Designing a nanobody against an anti-sigma factor antagonist

Target, an anti-sigma factor antagonist from an Acidobacteriota bacterium: MGLQISIRESADVTILDLQGKATIGVDGDLLSVQLKKLVAKGVRKLLLNLEDVTQLDSSGISAVVGTYVSLSRQGGSLKLLCPGGRVHDVLRVIRLADFIPTFENETQALASFRPQGYAAKP

Starting nanobody: QVQLVESGGGLVQAGGSLRLSCAVSGRTYSPFAMGWFRQAPGKEREFVATIDVLDDSTLYADSVKGRFTISRDTAKNMVFLQMNSLKIEDTALYYCAVRVIVTAGGGYGPSEYDYWGQGTQVTVSS

Predicted structure:
């Protein structure tokens, strides 16, 4: 089965739920196009839910990295929700989780978009 | 748990205009697209128009291009179909629909839409 994408919102955070394979070809293109549309329409806090992603190759990784860069340039942020498993191991091996904040728990991921006590400094 | 309610149908003379409205409520997921379909007696449901929620691009069936316009009001969670220069063959039950799950290679047919209204009748007389 190919990639399925749906969108949720929690406060001002846009959550993109991915299910299936984010790989080279029509599925990687779908992901790239939808991510670009979200950024272009003004989304600035984006949580990419990889929990149900079964495969992520260089095309899928490139779409994620490109979105991270684009949001960063516009003062926004991209974060990843990845509870574990094979995709989580891939993210660690390629060191993507070293610079894109990655969470195993949706509640923690959503809370990270809000200021904390120390983050209240100007 | 998404609900769609169409309104604005009715009887109109050929050459006339109608504006259909669809109120969308109860959303857990944000839609990717909103569309209008129609079904005449004895025929299959056919695509009329769609609007992409993320970039506002529109697409129309060839039979309605230049006569019908799809639009939406994000603040009121509504989608509209302005129908001008109506023809007898436009007579049908008109449905609004929303798409909340996208896949690669999908078309614009009814199977690509996840939630549907009950429809509003448009009847065009000579």
């Amino acid at each position: 089965m190919g990639l399925q994408i749906s969108i949720r919102e929690s406060a001002d955070v846009t959550i993109l739920d991915l299910q299936g394979k984010a790989t080279i070809g029509v599925d990687g293109d779908l992901l790239s196009v939808q991510l670009k549309k979200l950024v272009a329409k003004g989304v600035r806090k984006l949580l990419l839910n990889l929990e149900d992603v079964t495969q992520l190759d260089s095309s899928g990784i490139s779409a994620v990295v490109g979105t991270y860069v684009s949001l960063s340039r516009q003062g926004g942020s991209l974060k990843l929700l990845c509870p574990g498993g094979r995709v989580h191991d891939v993210l660690r091996v390629i060191r993507l989780a070293d610079f894109i904040p990655t969470f195993e728990n949706e509640t923690q991921a959503l809370a990270s978009f809000r200021p904390q006590g120390y983050a209240a400094k100007p | 748990q998404v609900q769609l309610v169409e309104s604005g149908g009715g009887l109109v003379q050929a050459g006339g205009s109608l504006r259909l409205s669809c109120a969308v409520s109860g959303r857990t997921y944000s839609p990717f697209a909103m569309g209008w379909f129609r079904q005449a007696p004895g025929k299959e449901r056919e695509f009329v128009a769609t609007i992409d929620v993320l970039d506002d691009s529109t697409l129309y069936a060839d039979s309605v291009k230049g006569r019908f316009t799809i639009s939406r009001d994000t603040a009121k969670n509504m989608v509209f179909l302005q129908m001008n220069s109506l023809k007898i063959e436009d007579t049908a039950l008109y449905y609004c629909a929303v798409r909340v799950i996208v896949t690669a290679g999908g078309g614009y047919g009814p199977s690509e839409y996840d939630y549907w209204g009950q429809g509003t009748q448009v009847t065009v007389s000579s």

The target site pairs a strand, running from Gln4 to Glu9, with a helical surface carrying Val26, Leu30, Gln34, Lys37, Leu38 and Lys41. The binder's CDR1 and CDR3 loops form backbone hydrogen bonds with the strand, while CDR2 faces the lysines.

All structures and effects here come from computer prediction, and real binding may differ. Numbering is sequential along each chain, rather than by an antibody scheme. Edited residues always belong to the binder, and each design modifies the running best, initially the starting nanobody.

1. Q: Phe32 in CDR1 rests against target Ile5, Ser6, Ile7 and Gln34, while Val53 in CDR2 grazes target Lys41. What follows from Phe32 to Leu with Val53 to Asp?

A: The pair is predicted to impair binding. Asp53 gains a salt bridge and a backbone hydrogen bond with target Lys41, but Leu32 reaches only target Ile7. The lost packing probably outweighs the new charge pair.

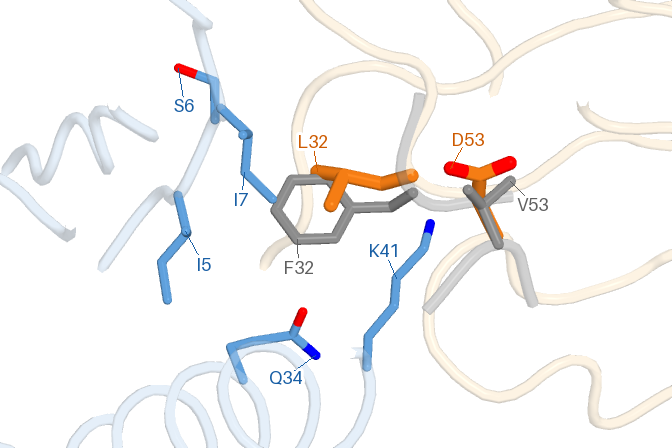
Phe32 to Leu and Val53 to Asp near target Ile5, Ile7, Gln34 and Lys41, with old side chains gray, new ones orange and target residues blue. The close-ups each come from a single predicted structure, whose polar contacts are dashed; the description keeps to bonds found in a majority of the models.

2. Q: Leu54 lies against target Lys37, Leu38 and Lys41. In CDR3, Val100 brushes the target strand and Val102 grips target Ile5. How do Val53 to Tyr, Leu54 to Asn, Val100 to Phe and Val102 to Ile fare together?

A: They are predicted to impair binding. Ile102 adds target Leu30, but neither new ring makes much contact. Asn54 hydrogen-bonds to target Gln34 and Lys41 while leaving Leu38, possibly a poor exchange for hydrophobic packing.

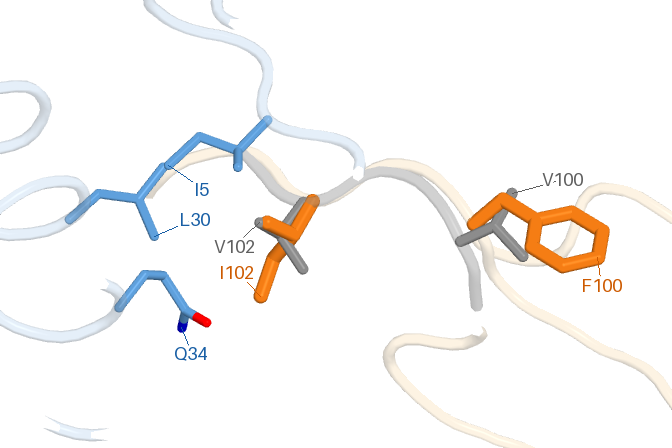
Val102 to Ile and Val100 to Phe, with target Ile5, Leu30 and Gln34.

3. Q: Val53 only skims target Lys41, and Gly106 in CDR3 has no lasting target contact. What about Val53 to Thr and Gly106 to Thr?

A: Predicted binding is essentially unchanged, so the starting nanobody stays. Thr53, similar in shape to valine, skims the same lysine, and Thr106 finds no steady partner.

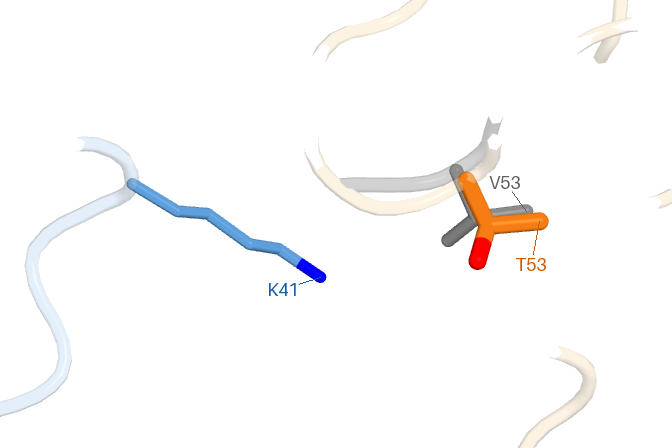
Val53 to Thr beside target Lys41.

4. Q: Ser30 in CDR1 nestles against target Ile7, their backbones hydrogen-bonded, and Leu54 covers the target helix. What do Ser30 to Asn and Leu54 to Ser do?

A: This design is predicted to impair binding. Asn30 adds a hydrogen bond to target Glu9, but little Ser54 hardly reaches the lysines, and binder Asp55 loses its salt bridge to target Lys37. Leucine's bulk may help seat CDR2.

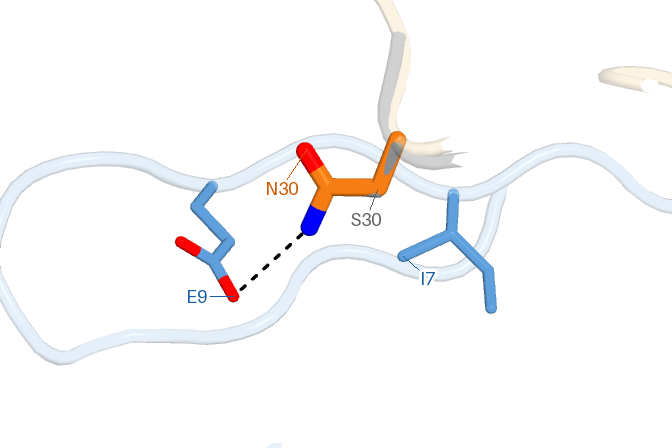
Ser30 to Asn, with target Ile7 and Glu9.

5. Q: Phe32 spans the target's strand and helix, and Asp52 in CDR2 forms a salt bridge with target Lys37. What happens with Phe32 to Ile and Asp52 to Leu?

A: The edits are predicted to impair binding severely. The nanobody docks differently, with Ile32 on target Asp57, Ser58, Ile61 and Ile94, and Leu52 on target Ile94 and Arg95. Removing both ring and charge may leave too little to hold the original arrangement.

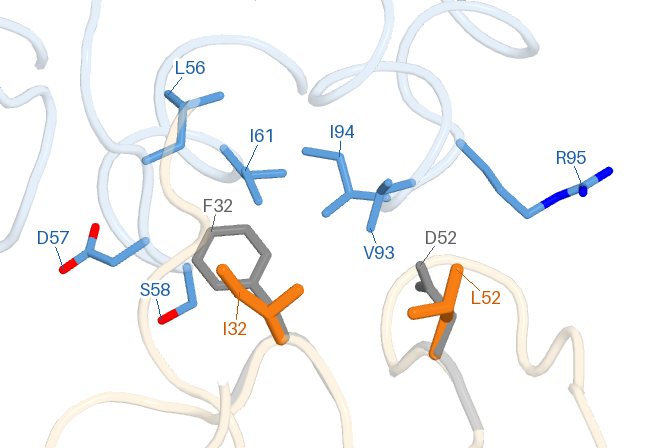
Phe32 to Ile and Asp52 to Leu near target Asp57, Ile61, Ile94 and Arg95, with the old binder overlaid on the new pose.

6. Q: Phe32 and Leu54 provide nonpolar contact around target Ile7 and Leu38, respectively. What is the effect of Phe32 to Val and Leu54 to Gln?

A: The combination is predicted to impair binding. Val32 keeps only target Ile7, and Gln54 hydrogen-bonds to target Gln34 but gives up Leu38. A new hydrogen bond from binder Tyr29 to target Asp17 apparently cannot offset the thinner packing.

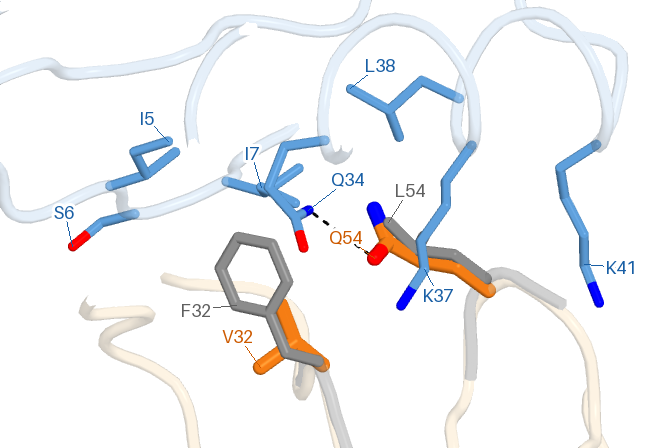
Leu54 to Gln and Phe32 to Val, with target Ile7, Gln34, Lys37 and Leu38.

7. Q: Tyr29 in CDR1 leans on target Ser6 and Arg8, and Ser30 on Ile7. In CDR3, Thr103 meets target Gln4, and Ala104 meets target Val26 and Leu30. How do Tyr29 to Phe, Ser30 to Thr, Thr103 to Ser and Ala104 to Val fare?

A: Together they are predicted to impair binding sharply. Val104 adds target Asp27 and Thr30 hydrogen-bonds to target Glu9, but the backbone bond to Ile7 disappears, and Phe29 and Ser103 make only glancing contact. The hold on the strand seems loosened, though no single edit can be blamed.

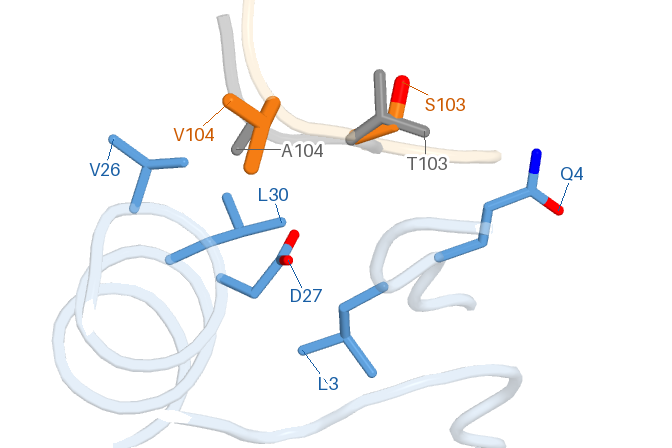
Ala104 to Val and Thr103 to Ser, with target Gln4, Val26, Asp27 and Leu30.

8. Q: With Tyr29 against target Ser6 and Arg8, and Leu54 against the helix, what comes of Tyr29 to Glu and Leu54 to Gln?

A: These edits are predicted to impair binding. Glu29 forms no salt bridge with target Arg8, merely brushing it. Gln54 hydrogen-bonds to target Lys41 but leaves Lys37 and Leu38. Polar groups again appear to be poor substitutes for packing.

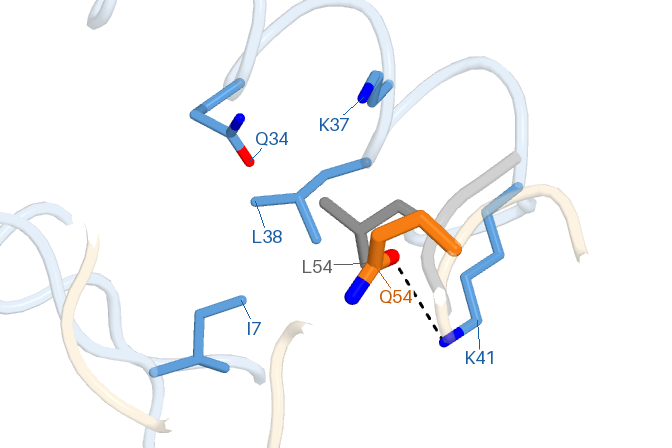
Leu54 to Gln, with target Lys37, Leu38 and Lys41.

9. Q: Phe32 contacts both strand and helix, whereas Val53 just reaches target Lys41. What results from Phe32 to Val and Val53 to Arg?

A: The design is predicted to impair binding greatly. Arg53 makes a salt bridge with target Glu9, but Val32 touches only target Ile7, and binder Ser30 and Val102 lose their packing on the strand. The damage seems to spread beyond the edited positions.

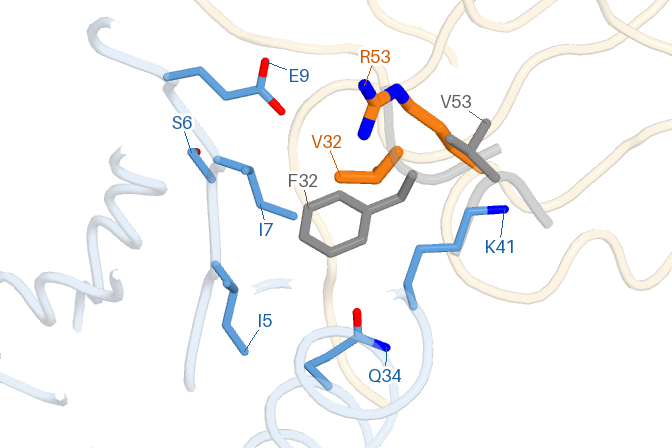
Phe32 to Val and Val53 to Arg, with target Ile5, Ile7, Glu9 and Lys41.

10. Q: The rings of Tyr29 and Phe32 together cover target Ile5 through Arg8. How does the design with Tyr29 to Leu and Phe32 to Met compare?

A: It is predicted to bind about as well, and the running best stays. Leu29 retains target Arg8, and Met32 retains both Ile5 and Ile7. Long, flexible methionine probably spans what the branched replacements could not.

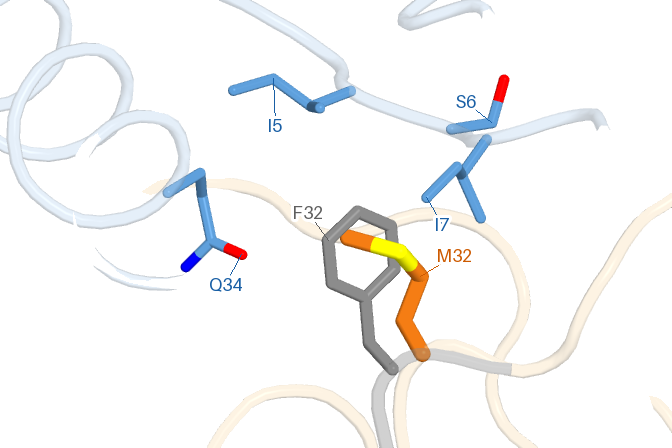
Phe32 to Met, with target Ile5, Ser6, Ile7 and Gln34.

11. Q: Phe32 sits over target Ile5 and Ile7, and Ile101 in CDR3 presses on target Gln4. What do Phe32 to Pro and Ile101 to Thr bring?

A: They are predicted to impair binding heavily, and no reliable docking emerges. Without contacts to inspect, any reason is tentative, but proline restricts the backbone and both edits remove nonpolar surface.

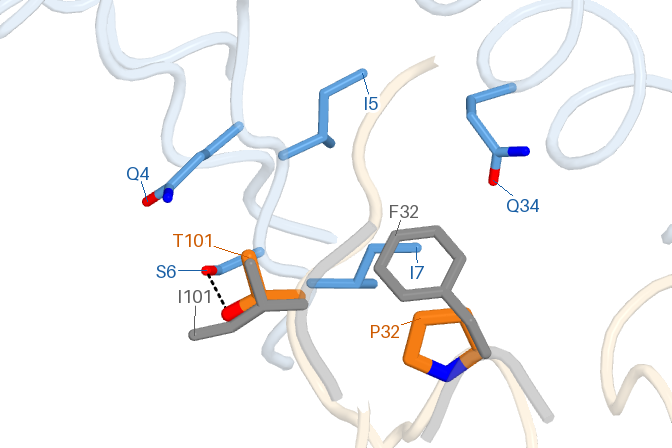
Phe32 to Pro and Ile101 to Thr, with target Gln4, Ile5, Ile7 and Gln34.

12. Q: Tyr29 touches target Ser6 and Arg8, and Asp52 pairs with target Lys37. What follows from Tyr29 to His and Asp52 to Asn?

A: The pair is predicted to impair binding markedly. His29 keeps only target Arg8, and neutral Asn52 scarcely meets Lys37. Because Leu29 also kept only Arg8 in a tolerated design, the lost salt bridge is the likelier cause.

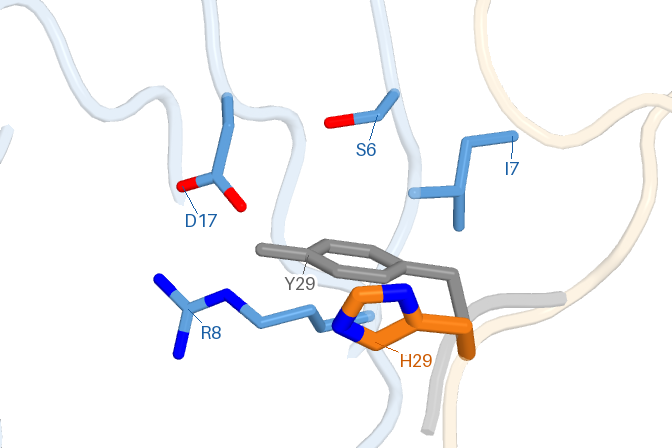
Tyr29 to His, with target Ser6, Ile7, Arg8 and Asp17.

13. Q: Ser30 and Val102 bond to the target backbone at Ile7 and Ile5, Val53 grazes target Lys41, and Gly106 has no steady partner. What about Ser30 to Thr, Val53 to Thr, Val102 to Leu and Gly106 to Thr?

A: This set is predicted to improve binding and becomes the running best. Both bonds to the strand survive, Leu102 shifts its packing from target Ile5 to Leu30 and Gln34, and Thr53 gains a backbone hydrogen bond to Lys41. The edits at 53 and 106 made no difference in design 3, suggesting that Thr30 or Leu102 contributes.

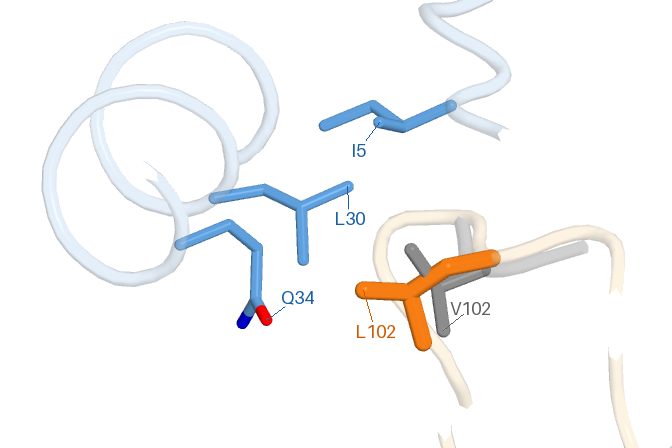
Val102 to Leu, with target Ile5, Leu30 and Gln34.

14. Q: Thr30 now lies on target Ile7, while Tyr108 in CDR3 makes no consistent target contact. How do Thr30 to Leu and Tyr108 to Thr fare?

A: They are predicted to improve binding, and both are carried forward. Binder Leu30 preserves the backbone bond and extends across target Ile7 and Glu9. That broader coverage may explain the gain, although Thr108, still without steady contact, could act indirectly.

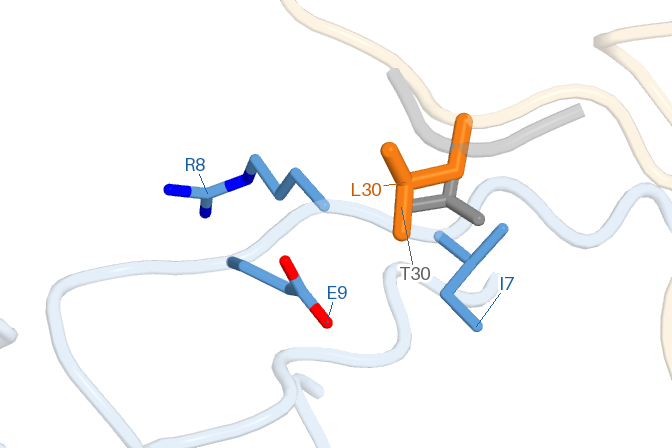
Thr30 to Leu, with target Ile7, Arg8 and Glu9.

15. Q: Thr28 in CDR1 brushes target Arg8, and Leu102 fits against target Leu30 and Gln34. What happens with Thr28 to Trp and Leu102 to Tyr?

A: The result is predicted to impair binding badly. Trp28 stays peripheral, while Tyr102 keeps leucine's contacts and adds packing on target Ile5. The contacts do not explain the loss, though crowding is possible.

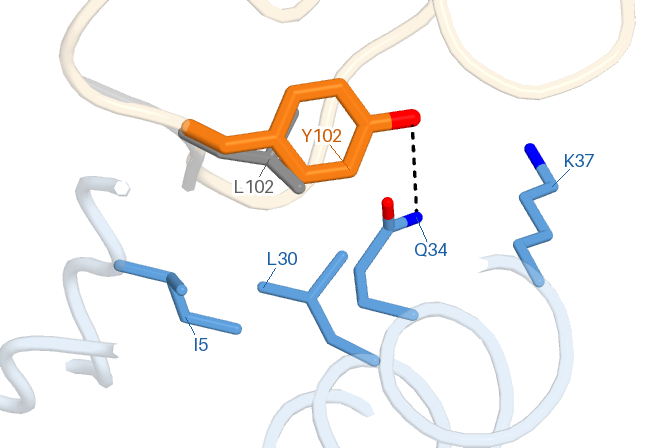
Leu102 to Tyr, with target Ile5, Leu30, Gln34 and Lys37.

16. Q: Tyr29, Phe32, Ile101 and, more lightly, Val100 line the target strand from Gln4 to Arg8. What comes of Tyr29 to Ile, Phe32 to Arg, Val100 to Leu and Ile101 to Met?

A: These are predicted to impair binding strongly. Met101 adds target Ser6, and Leu100 changes little. Arg32 hydrogen-bonds to target Gln34 but loses Ile5, Ile29 hardly touches the target, and binder Leu30 stops packing on target Ile7. A charge probably suits this nonpolar patch poorly.

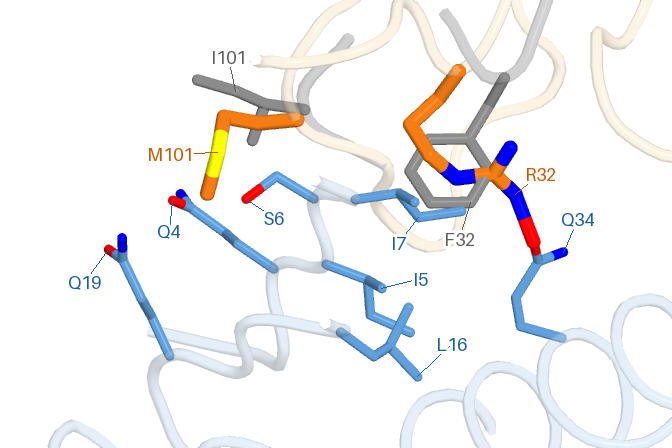
Phe32 to Arg and Ile101 to Met, with target Gln4, Ile5, Ile7 and Gln34.

17. Q: Tyr29 rests on target Ser6 and Arg8, and Val100 skims target Ile5 and Ser6. What do Tyr29 to Val and Val100 to His do?

A: They are predicted to impair binding drastically, leaving no trustworthy model of the complex. Valine may be too short to reach target Arg8, or histidine may disturb CDR3; the two cannot be separated.

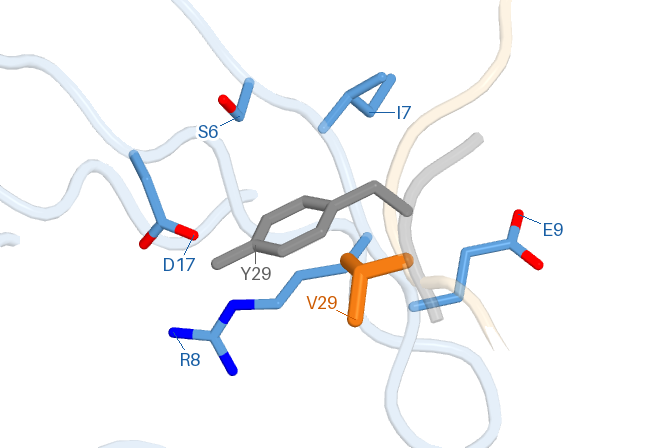
Tyr29 to Val near target Ser6, Ile7 and Arg8, with the variant overlaid on the earlier design's pose.

18. Q: Neither Arg99 nor Asp114, at opposite ends of CDR3, touches the target steadily. What is the effect of Arg99 to Ile and Asp114 to Asn?

A: The pair is predicted to improve binding and joins the running best. Neither new residue gains a steady target contact, so the interface offers no explanation. Removing the two charges might alter how the loop settles.

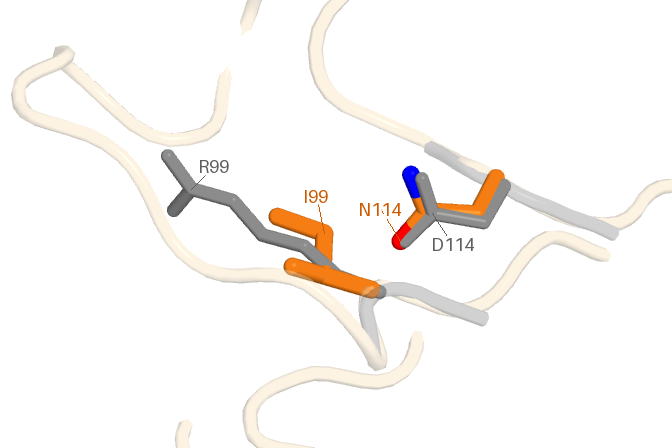
Arg99 to Ile and Asp114 to Asn, with no target residue near enough to draw.

Design 18 is the best overall, with a confidently modelled interface and much better predicted binding than the start. It carries Ser30 to Leu, Val53 to Thr, Arg99 to Ile, Val102 to Leu, Gly106 to Thr, Tyr108 to Thr and Asp114 to Asn.

Final nanobody: QVQLVESGGGLVQAGGSLRLSCAVSGRTYLPFAMGWFRQAPGKEREFVATIDTLDDSTLYADSVKGRFTISRDTAKNMVFLQMNSLKIEDTALYYCAVIVILTAGTGTGPSEYNYWGQGTQVTVSS

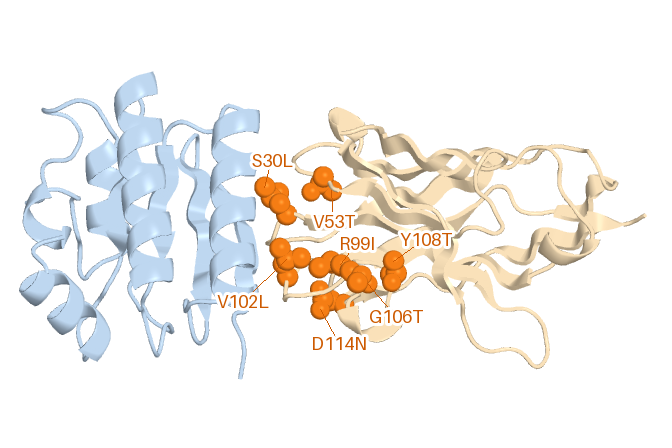
The final complex, with the target pale blue, the binder pale orange and side chains that differ from the start as orange spheres.

The predictions favor a binder that holds the target strand through backbone hydrogen bonds, from position 30 to target Ile7 and from 102 to target Ile5, with leucine at both binder positions. Position 32 needs to span those two isoleucines, as phenylalanine or methionine does. Tyrosine at 29 covers target Arg8, with leucine tolerated alongside Met32, while binder Ile101 and Thr103 cover target Gln4.

At the helix, the predictions favor acidic binder residues at 52 and 55 for target Lys37, and leucine at 54 for target Leu38. They argue against neutralizing 52, making 54 polar, or putting short, branched or charged side chains at 32, although all these edits came with others. Above all, they disfavor trading nonpolar packing for an extra hydrogen bond or salt bridge.